The surface this binder covers runs along an exposed strand of a DUF600 domain-containing protein from Treponema, and spreads onto an acidic loop and a neighbouring helix. The binder is a 63-residue minibinder whose fourth strand pairs with that target strand. All structures and outcomes described here come from computation, and none has been measured in an experiment.

Target sequence: MEDIDLIIKKIAKISHDNLPVKKGWERYEIDVCTLSKYTELEASYYLKDGKAISFNPEYENSVGIEDDLTFVFLKLREQMYKLSPDKGAWFSCKFTFFSSGDFKTVFNYDDEPAFEYKPSKEQYIDELKKYPRETIPNWLNKIIN

Starting binder, which serves as the first lead: VEEIIKKLNLKLSDYEILEESDGKLIIKGYKNGYEVVVVITIEEEEEEEEKEKELRPKFILFL

This is the structural model for those sequences.
């Protein structure tokens, strides 16, 4: 679980296992916004005509924490932080899986994450206590001060 | 409610319904001892059959 590539492949496996359609889709996306104590996750697949349909990319409650998709994203976050702590921990991630079998990730370190339910000032302060970073973006300085 | 939970493949035995209103269903459960809240936005389709509703779940984890 320390290898970034292996963690991302596990994200791909769990999410692909839970894709509710077998054909007619071009890609699916998983969007994660997270702080140390608060995470929002959602997923949608896209049909060839561009229509987006939301789905549950998680296994059922009976799986252990190692196979819980949200916790796998949090593990990815922790390992990426350890490799580059000066950057801080990323605030959001878009994981994309294409019908070709290719997948990619995009991480946001510096822009305000698009949380549907805005975290409190204290939750952002807790984030910076757990995942200190060299440079605090202006939007974050405004929230915590 | 039961049809939505089944369609999203959610496990029924371990959670409670926090809100059930027009266009929204909020369910609280637990995964590995952690609180999980699922906010489900329910949208009506313009489709001819009218048997399907679009469900947009968002999964919220509290640590």
């Amino acid at each position: 679980m320390e290898d970034i590539d292996l963690i991302i492949k596990k994200i791909a496996k769990i999410s692909h296992d839970n894709l509710p359609v077998k054909k007619g889709w071009e890609r699916y996306e998983i969007d994660v916004c997270t702080l140390s104590k608060y995470t929002e996750l959602e997923a949608s697949y896209y049909l060839k005509d561009g229509k987006a349909i939301s789905f549950n990319p998680e296994y059922e409650n009976s799986v252990g924490i190692e196979d819980d998709l949200t916790f796998v994203f949090l593990k990815l976050r922790e390992q990426m932080y350890k490799l580059s702590p000066d950057k801080g921990a990323w605030f959001s991630c878009k994981f994309t899986f294409f019908s070709s079998g290719d997948f990619k990730t995009v991480f946001n370190y510096d822009d305000e994450p698009a949380f549907e339910y805005k975290p409190s000032k204290e939750q952002y302060i807790d984030e910076l206590k757990k995942y200190p970073r060299e440079t605090i973006p202006n939007w974050l300085n405004k929230i915590i001060n | 409610v039961e049809e939505i939970i089944k369609k999203l493949n959610l496990k029924l035995s371990d959670y409670e319904i926090l809100e059930e209103s027009d266009g929204k269903l909020i369910i609280k459960g637990y995964k590995n001892g952690y609180e999980v809240v699922v906010v489900i936005t329910i949208e009506e389709e313009e489709e001819e059959e009218e048997k399907e509703k679009e469900l947009r779940p968002k999964f919220i984890l509290f640590l």

What happens when binder Phe59, in the pairing strand, is mutated to Asp? The mutant ranks far lower than the starting design. Phe59 shares a backbone hydrogen bond with target Leu41 and rests against Leu41 and Asn56, whereas the mutant cannot be placed reliably. A charge probably suits this partly nonpolar spot poorly.

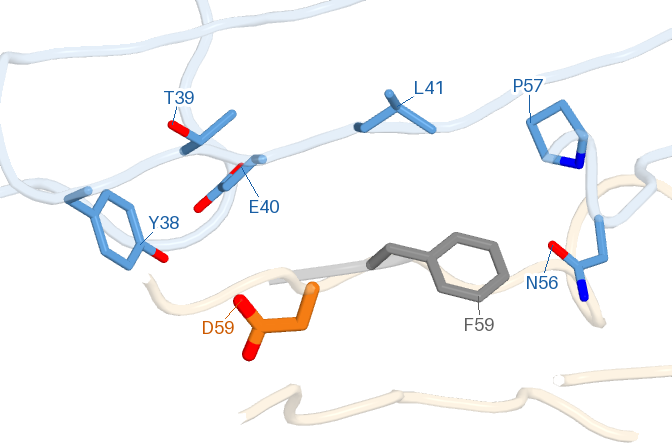
Binder Phe59 to Asp, overlaid on the earlier pose near target Leu41 and Asn56, with the old side chain gray, the new one orange and target residues blue. Only one of the repeated predictions is pictured each time, with dashes for its possible hydrogen bonds; the text goes by what most predictions agree on, which may be fewer bonds.

How does Pro57 to Trp fare, in the same binder strand? It comes out behind in the prediction. Proline only grazes the target, while tryptophan lies across target Ser54 through Pro57 and hydrogen bonds to Ser54 and the Phe55 backbone. The added contacts do not explain the setback; perhaps proline usefully constrains the binder's backbone.

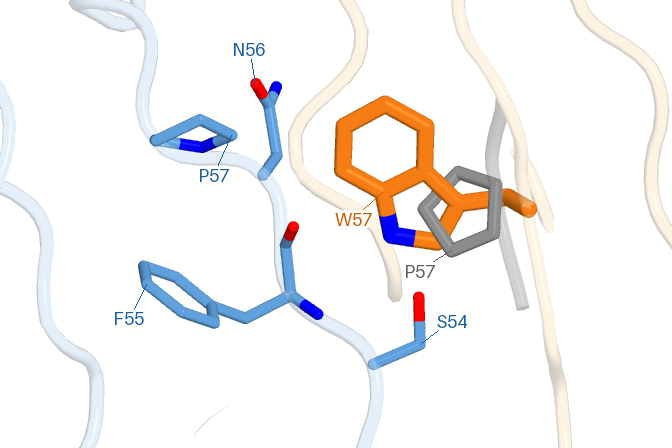
Binder Pro57 to Trp beside target Ser54, Phe55, Asn56 and Pro57.

What about Leu63 to Tyr, at the binder's tip? Predicted binding is reduced. Tyrosine keeps leucine's contacts with target Lys37 and Phe71, adds packing against Ser36, Tyr38 and Leu74, and hydrogen bonds to the Leu35 and Ser36 backbone. These gains leave the result unexplained, though the larger ring may be awkward to accommodate.

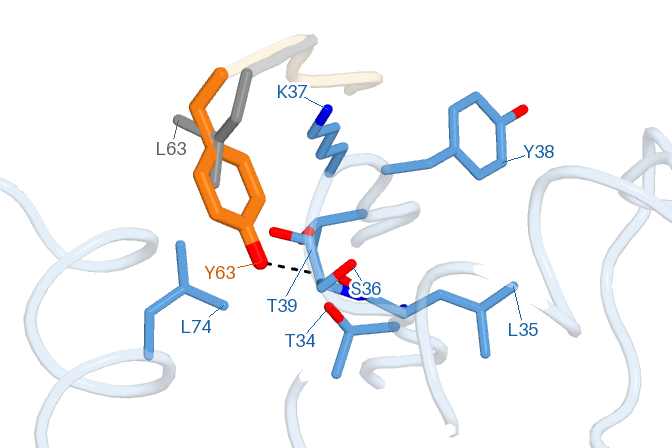
Binder Leu63 to Tyr with target Ser36, Lys37, Tyr38 and Leu74.

Does Arg56 to His, in the binder's fourth strand, make a difference? Predicted binding is essentially unchanged, and the starting design remains the current lead. Arginine leans on target Ser54 and histidine hydrogen bonds to it, apparently an even trade.

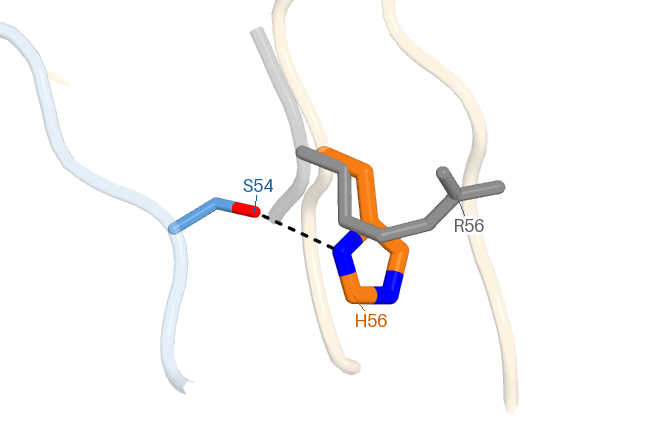
Binder Arg56 to His next to target Ser54.

Where does Ile60 to Asn leave the binder? It falls far behind in the prediction. Isoleucine reaches from the pairing strand to target Tyr38 and Tyr117, and with asparagine no dependable complex emerges. A polar amide is likely a poor substitute for hydrocarbon against those rings.

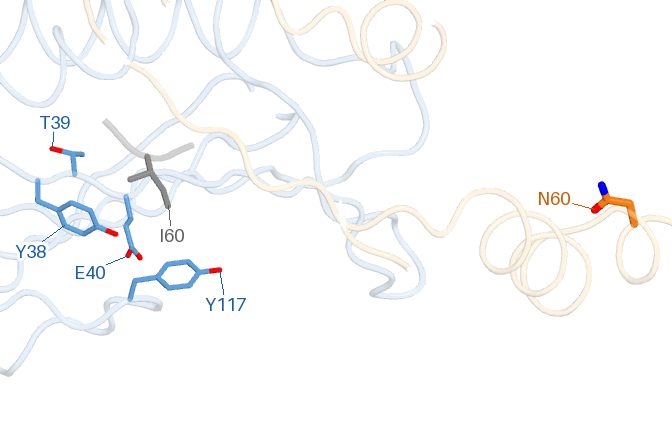
Binder Ile60 to Asn, overlaid on the earlier pose near target Tyr38 and Tyr117.

In the binder's second strand, what does Lys31 to Tyr do? This mutant ranks lower. Lysine forms salt bridges with target Glu58 and Asp68 and touches Asn61, while tyrosine only sits against Asp68. Losing a positive charge beside this acidic loop is the probable cost.

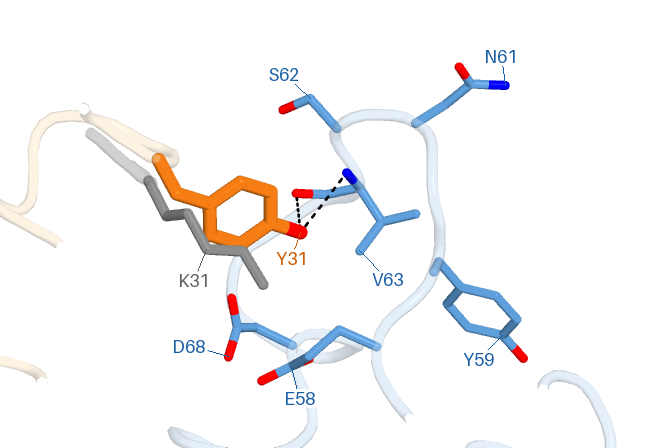
Binder Lys31 to Tyr with target Glu58, Asn61 and Asp68.

And Leu55 to Ala, in the binder's fourth strand? Predicted binding is greatly reduced. Leucine merely brushes target Ser54, yet the mutant has no trustworthy placement. So faint a contact cannot account for this, and leucine may instead support the binder's own fold.

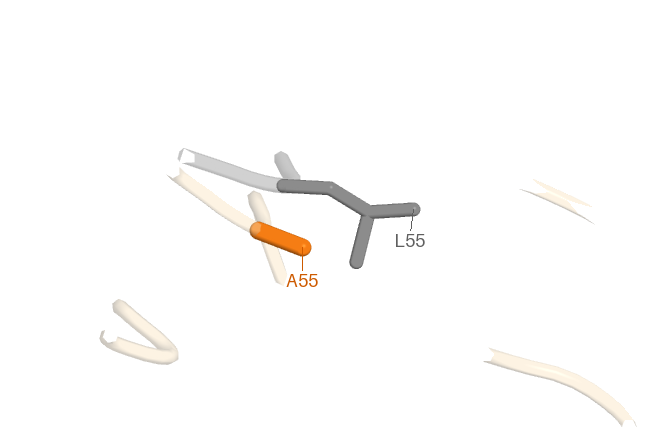
Binder Leu55 to Ala, with no target residue near enough to draw.

What if the binder mutation is Ile60 to Ala? The mutant ranks far below the current lead. Where isoleucine meets target Tyr38 and Tyr117, alanine offers only a methyl group, and the arrangement of the complex becomes uncertain. Together with the asparagine result, this suggests that the position needs both bulk and nonpolar character.

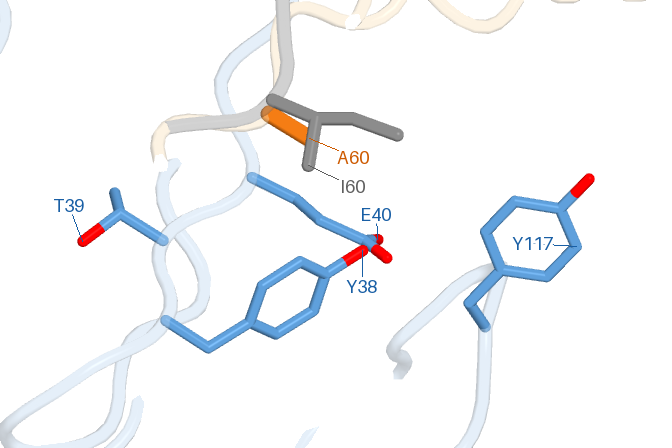
Binder Ile60 to Ala near target Tyr38 and Tyr117.

How does the binder's pairing strand take Leu61 to Ser? The mutant comes out ahead in the prediction and becomes the current lead, so Ser61 carries forward. Serine keeps the backbone hydrogen bond with target Thr39 but gives up leucine's packing against Thr70 and Phe71. Meanwhile, binder Tyr34 gains a hydrogen bond and packing with target Asp68, and binder Leu63 reaches target Leu74. The smaller side chain may let these other residues settle more closely.

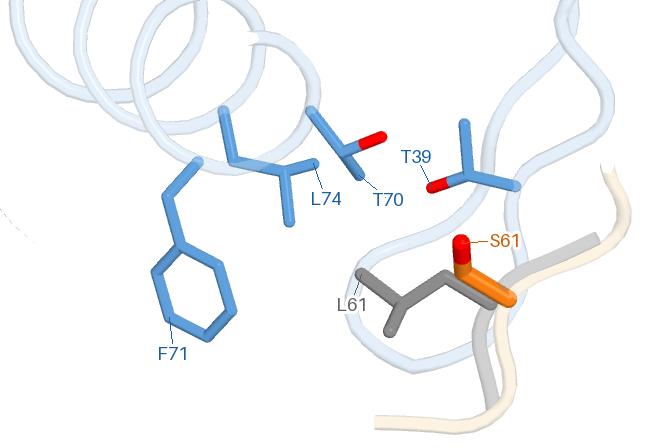
Binder Leu61 to Ser with target Thr39, Thr70, Phe71 and Leu74.

What does Leu10 to Ser do in a binder loop? It sharply reduces predicted binding. Both side chains scarcely reach target Asn56. Elsewhere, binder Val39 gains contact with target Tyr117, and binder Asn32 loses contact with target Gly64. These small shifts hardly explain the drop, so leucine may be stabilizing the binder internally.

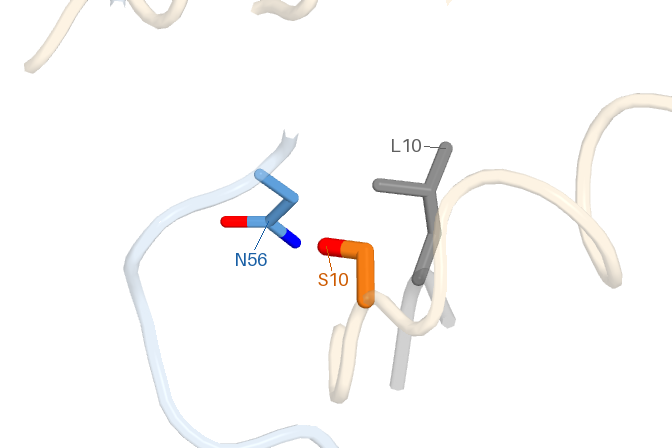
Binder Leu10 to Ser near target Asn56.

Back in the binder's pairing strand, how does Phe59 to Met compare? It ranks higher, and the current lead now carries both Met59 and Ser61. With Ser61 present, phenylalanine packs only against target Asn56, whereas methionine also nestles against Leu41 and keeps the backbone hydrogen bond to it. Binder Tyr15 gains packing and a hydrogen bond with target Asn61, and binder Asn32 bonds to the target's Val63 backbone. Given the aspartate result, the site seems to prefer a nonpolar side chain, with a flexible one fitting better here than a rigid ring.

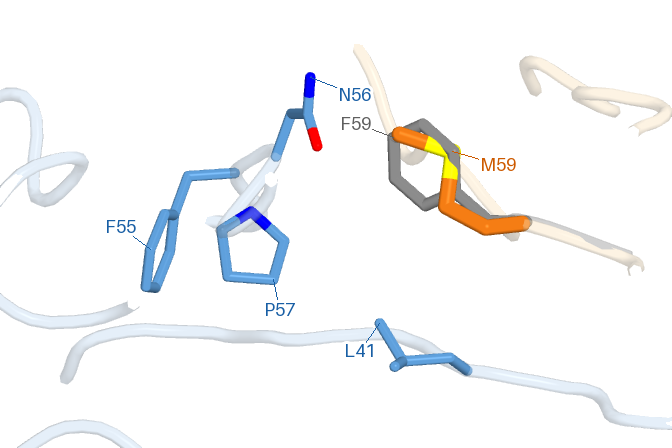
Binder Phe59 to Met with target Leu41, Phe55, Asn56 and Pro57.

What follows from Pro57 to Lys in the binder? The mutant trails far behind in the prediction. Proline only skims target Glu42 and Ser54 through Asn56, but with lysine the binder finds no convincing position. Since tryptophan also ranks lower here, proline's effect on backbone shape is a plausible common explanation.

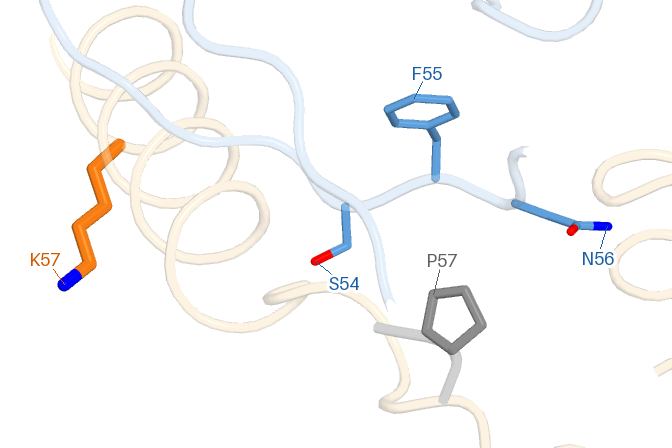
Binder Pro57 to Lys, overlaid on the earlier pose near target Ser54, Phe55 and Asn56.

How about Tyr34 to Asn, in the binder's third strand? Predicted binding is much reduced. Tyrosine lies against target Asp68 and hydrogen bonds to it, while asparagine makes only glancing contact with Ile65. Binder Tyr15 also loses target Asn61, and binder Asn32 trades its bond to the target's Val63 backbone for one to Gly64. New contacts with target Asn56 and Tyr117 do not compensate. Tyrosine's reach probably helps hold this whole side against the acidic loop.

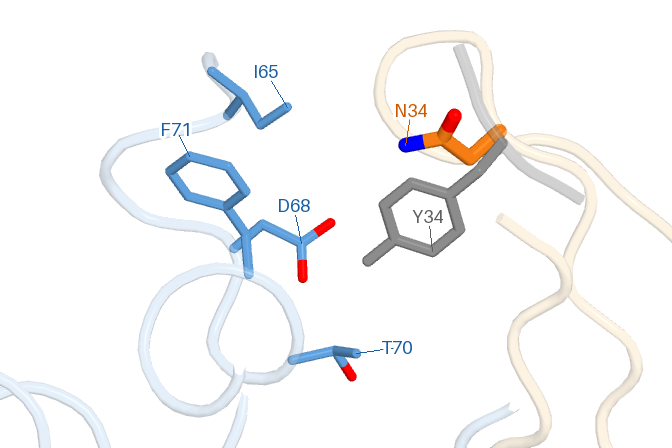
Binder Tyr34 to Asn with target Ile65, Asp68, Thr70 and Phe71.

Where does Lys24 to Arg, in the binder's second strand, land? It ranks far lower. Lysine has no lasting target contact, and arginine just reaches target Tyr117. Contacts appear between binder Lys11, Val39 and Ile60 and target Asn61, Tyr117 and Glu40, respectively, but binder Tyr15 lets go of Asn61 and binder Lys31 stops packing against target Asp68. A looser fit along the acidic loop may be responsible, though why arginine would cause it is unclear.

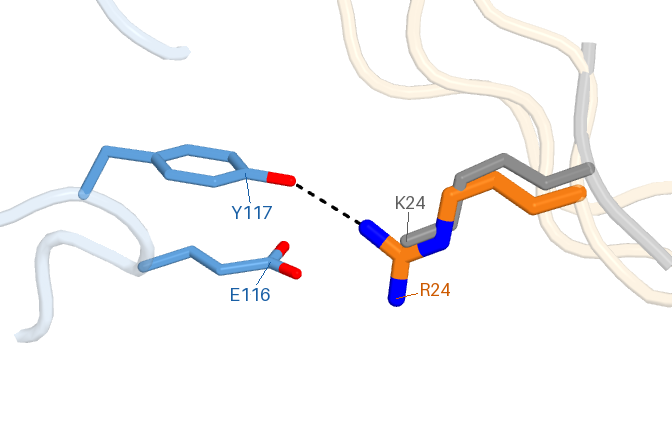
Binder Lys24 to Arg near target Glu116 and Tyr117.

What is the effect of Asn9 to Gly, in the loop after the binder's helix? The mutant comes out behind in the prediction. Asparagine lightly touches target Asn18 and Asn56, and glycine lightly touches Asn56 and Glu60. Binder Asn32 loses its hydrogen bond to the target's Val63 backbone, possibly because glycine makes the binder more flexible.

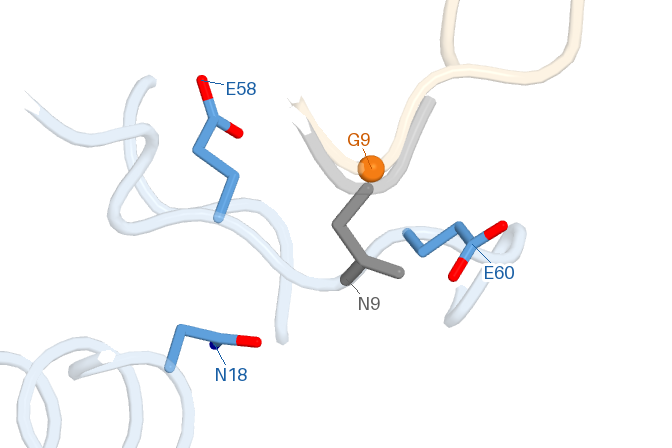
Binder Asn9 to Gly with target Asn18, Glu58 and Glu60.

And what of Thr41 to Ile, in the binder's third strand? It ranks far below the current lead. Threonine makes no consistent contact with the target, yet the mutant cannot be positioned with any certainty. The contacts offer no explanation.

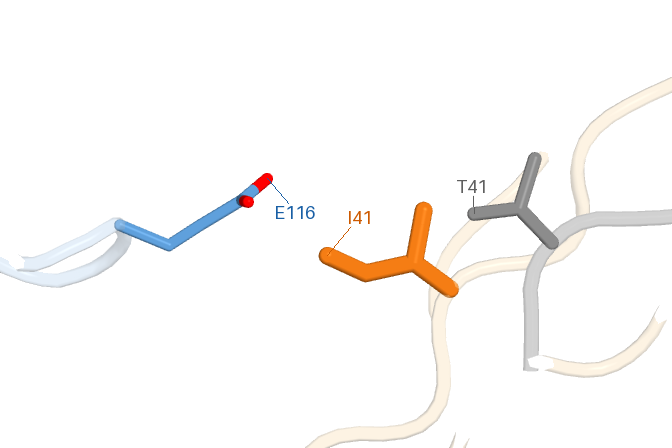
Binder Thr41 to Ile near target Glu116.

The best design overall therefore carries Leu61 to Ser and Phe59 to Met. It ranks far higher than the start, and its interface is predicted with confidence.

Final sequence: VEEIIKKLNLKLSDYEILEESDGKLIIKGYKNGYEVVVVITIEEEEEEEEKEKELRPKMISFL

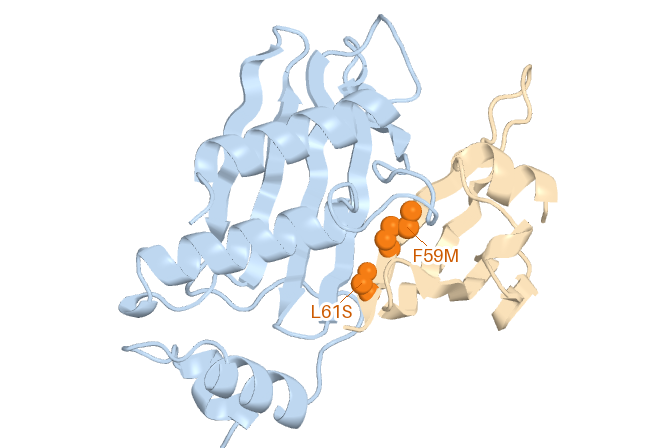
The whole final complex, with the target pale blue, the binder pale orange and the changed side chains, Met59 and Ser61, as orange spheres.

So what does this target want from a binder? The predictions favor backbone pairing of binder positions 59, 61 and 63 with target Leu41, Thr39 and Lys37. Along that stretch they favor flexible, nonpolar Met59, bulky Ile60 against target Tyr38 and Tyr117, small Ser61, and leucine over tyrosine at 63. Binder Lys58 forms salt bridges with target Glu40, Glu42 and Glu116, and binder Phe62 covers target Tyr38, though no mutant tests either.

At the acidic loop, the predictions favor a positive binder Lys31 near target Glu58 and a long hydrogen-bonding binder Tyr34 at target Asp68, accompanied by bonds from binder Tyr15 and Asn32. They argue against aspartate at binder position 59, small or polar side chains at 60, and replacing Pro57. They also counsel care with binder Asn9, Leu10, Lys24, Thr41 and Leu55, where mutations reduce predicted binding even though these residues make little or no contact with the target.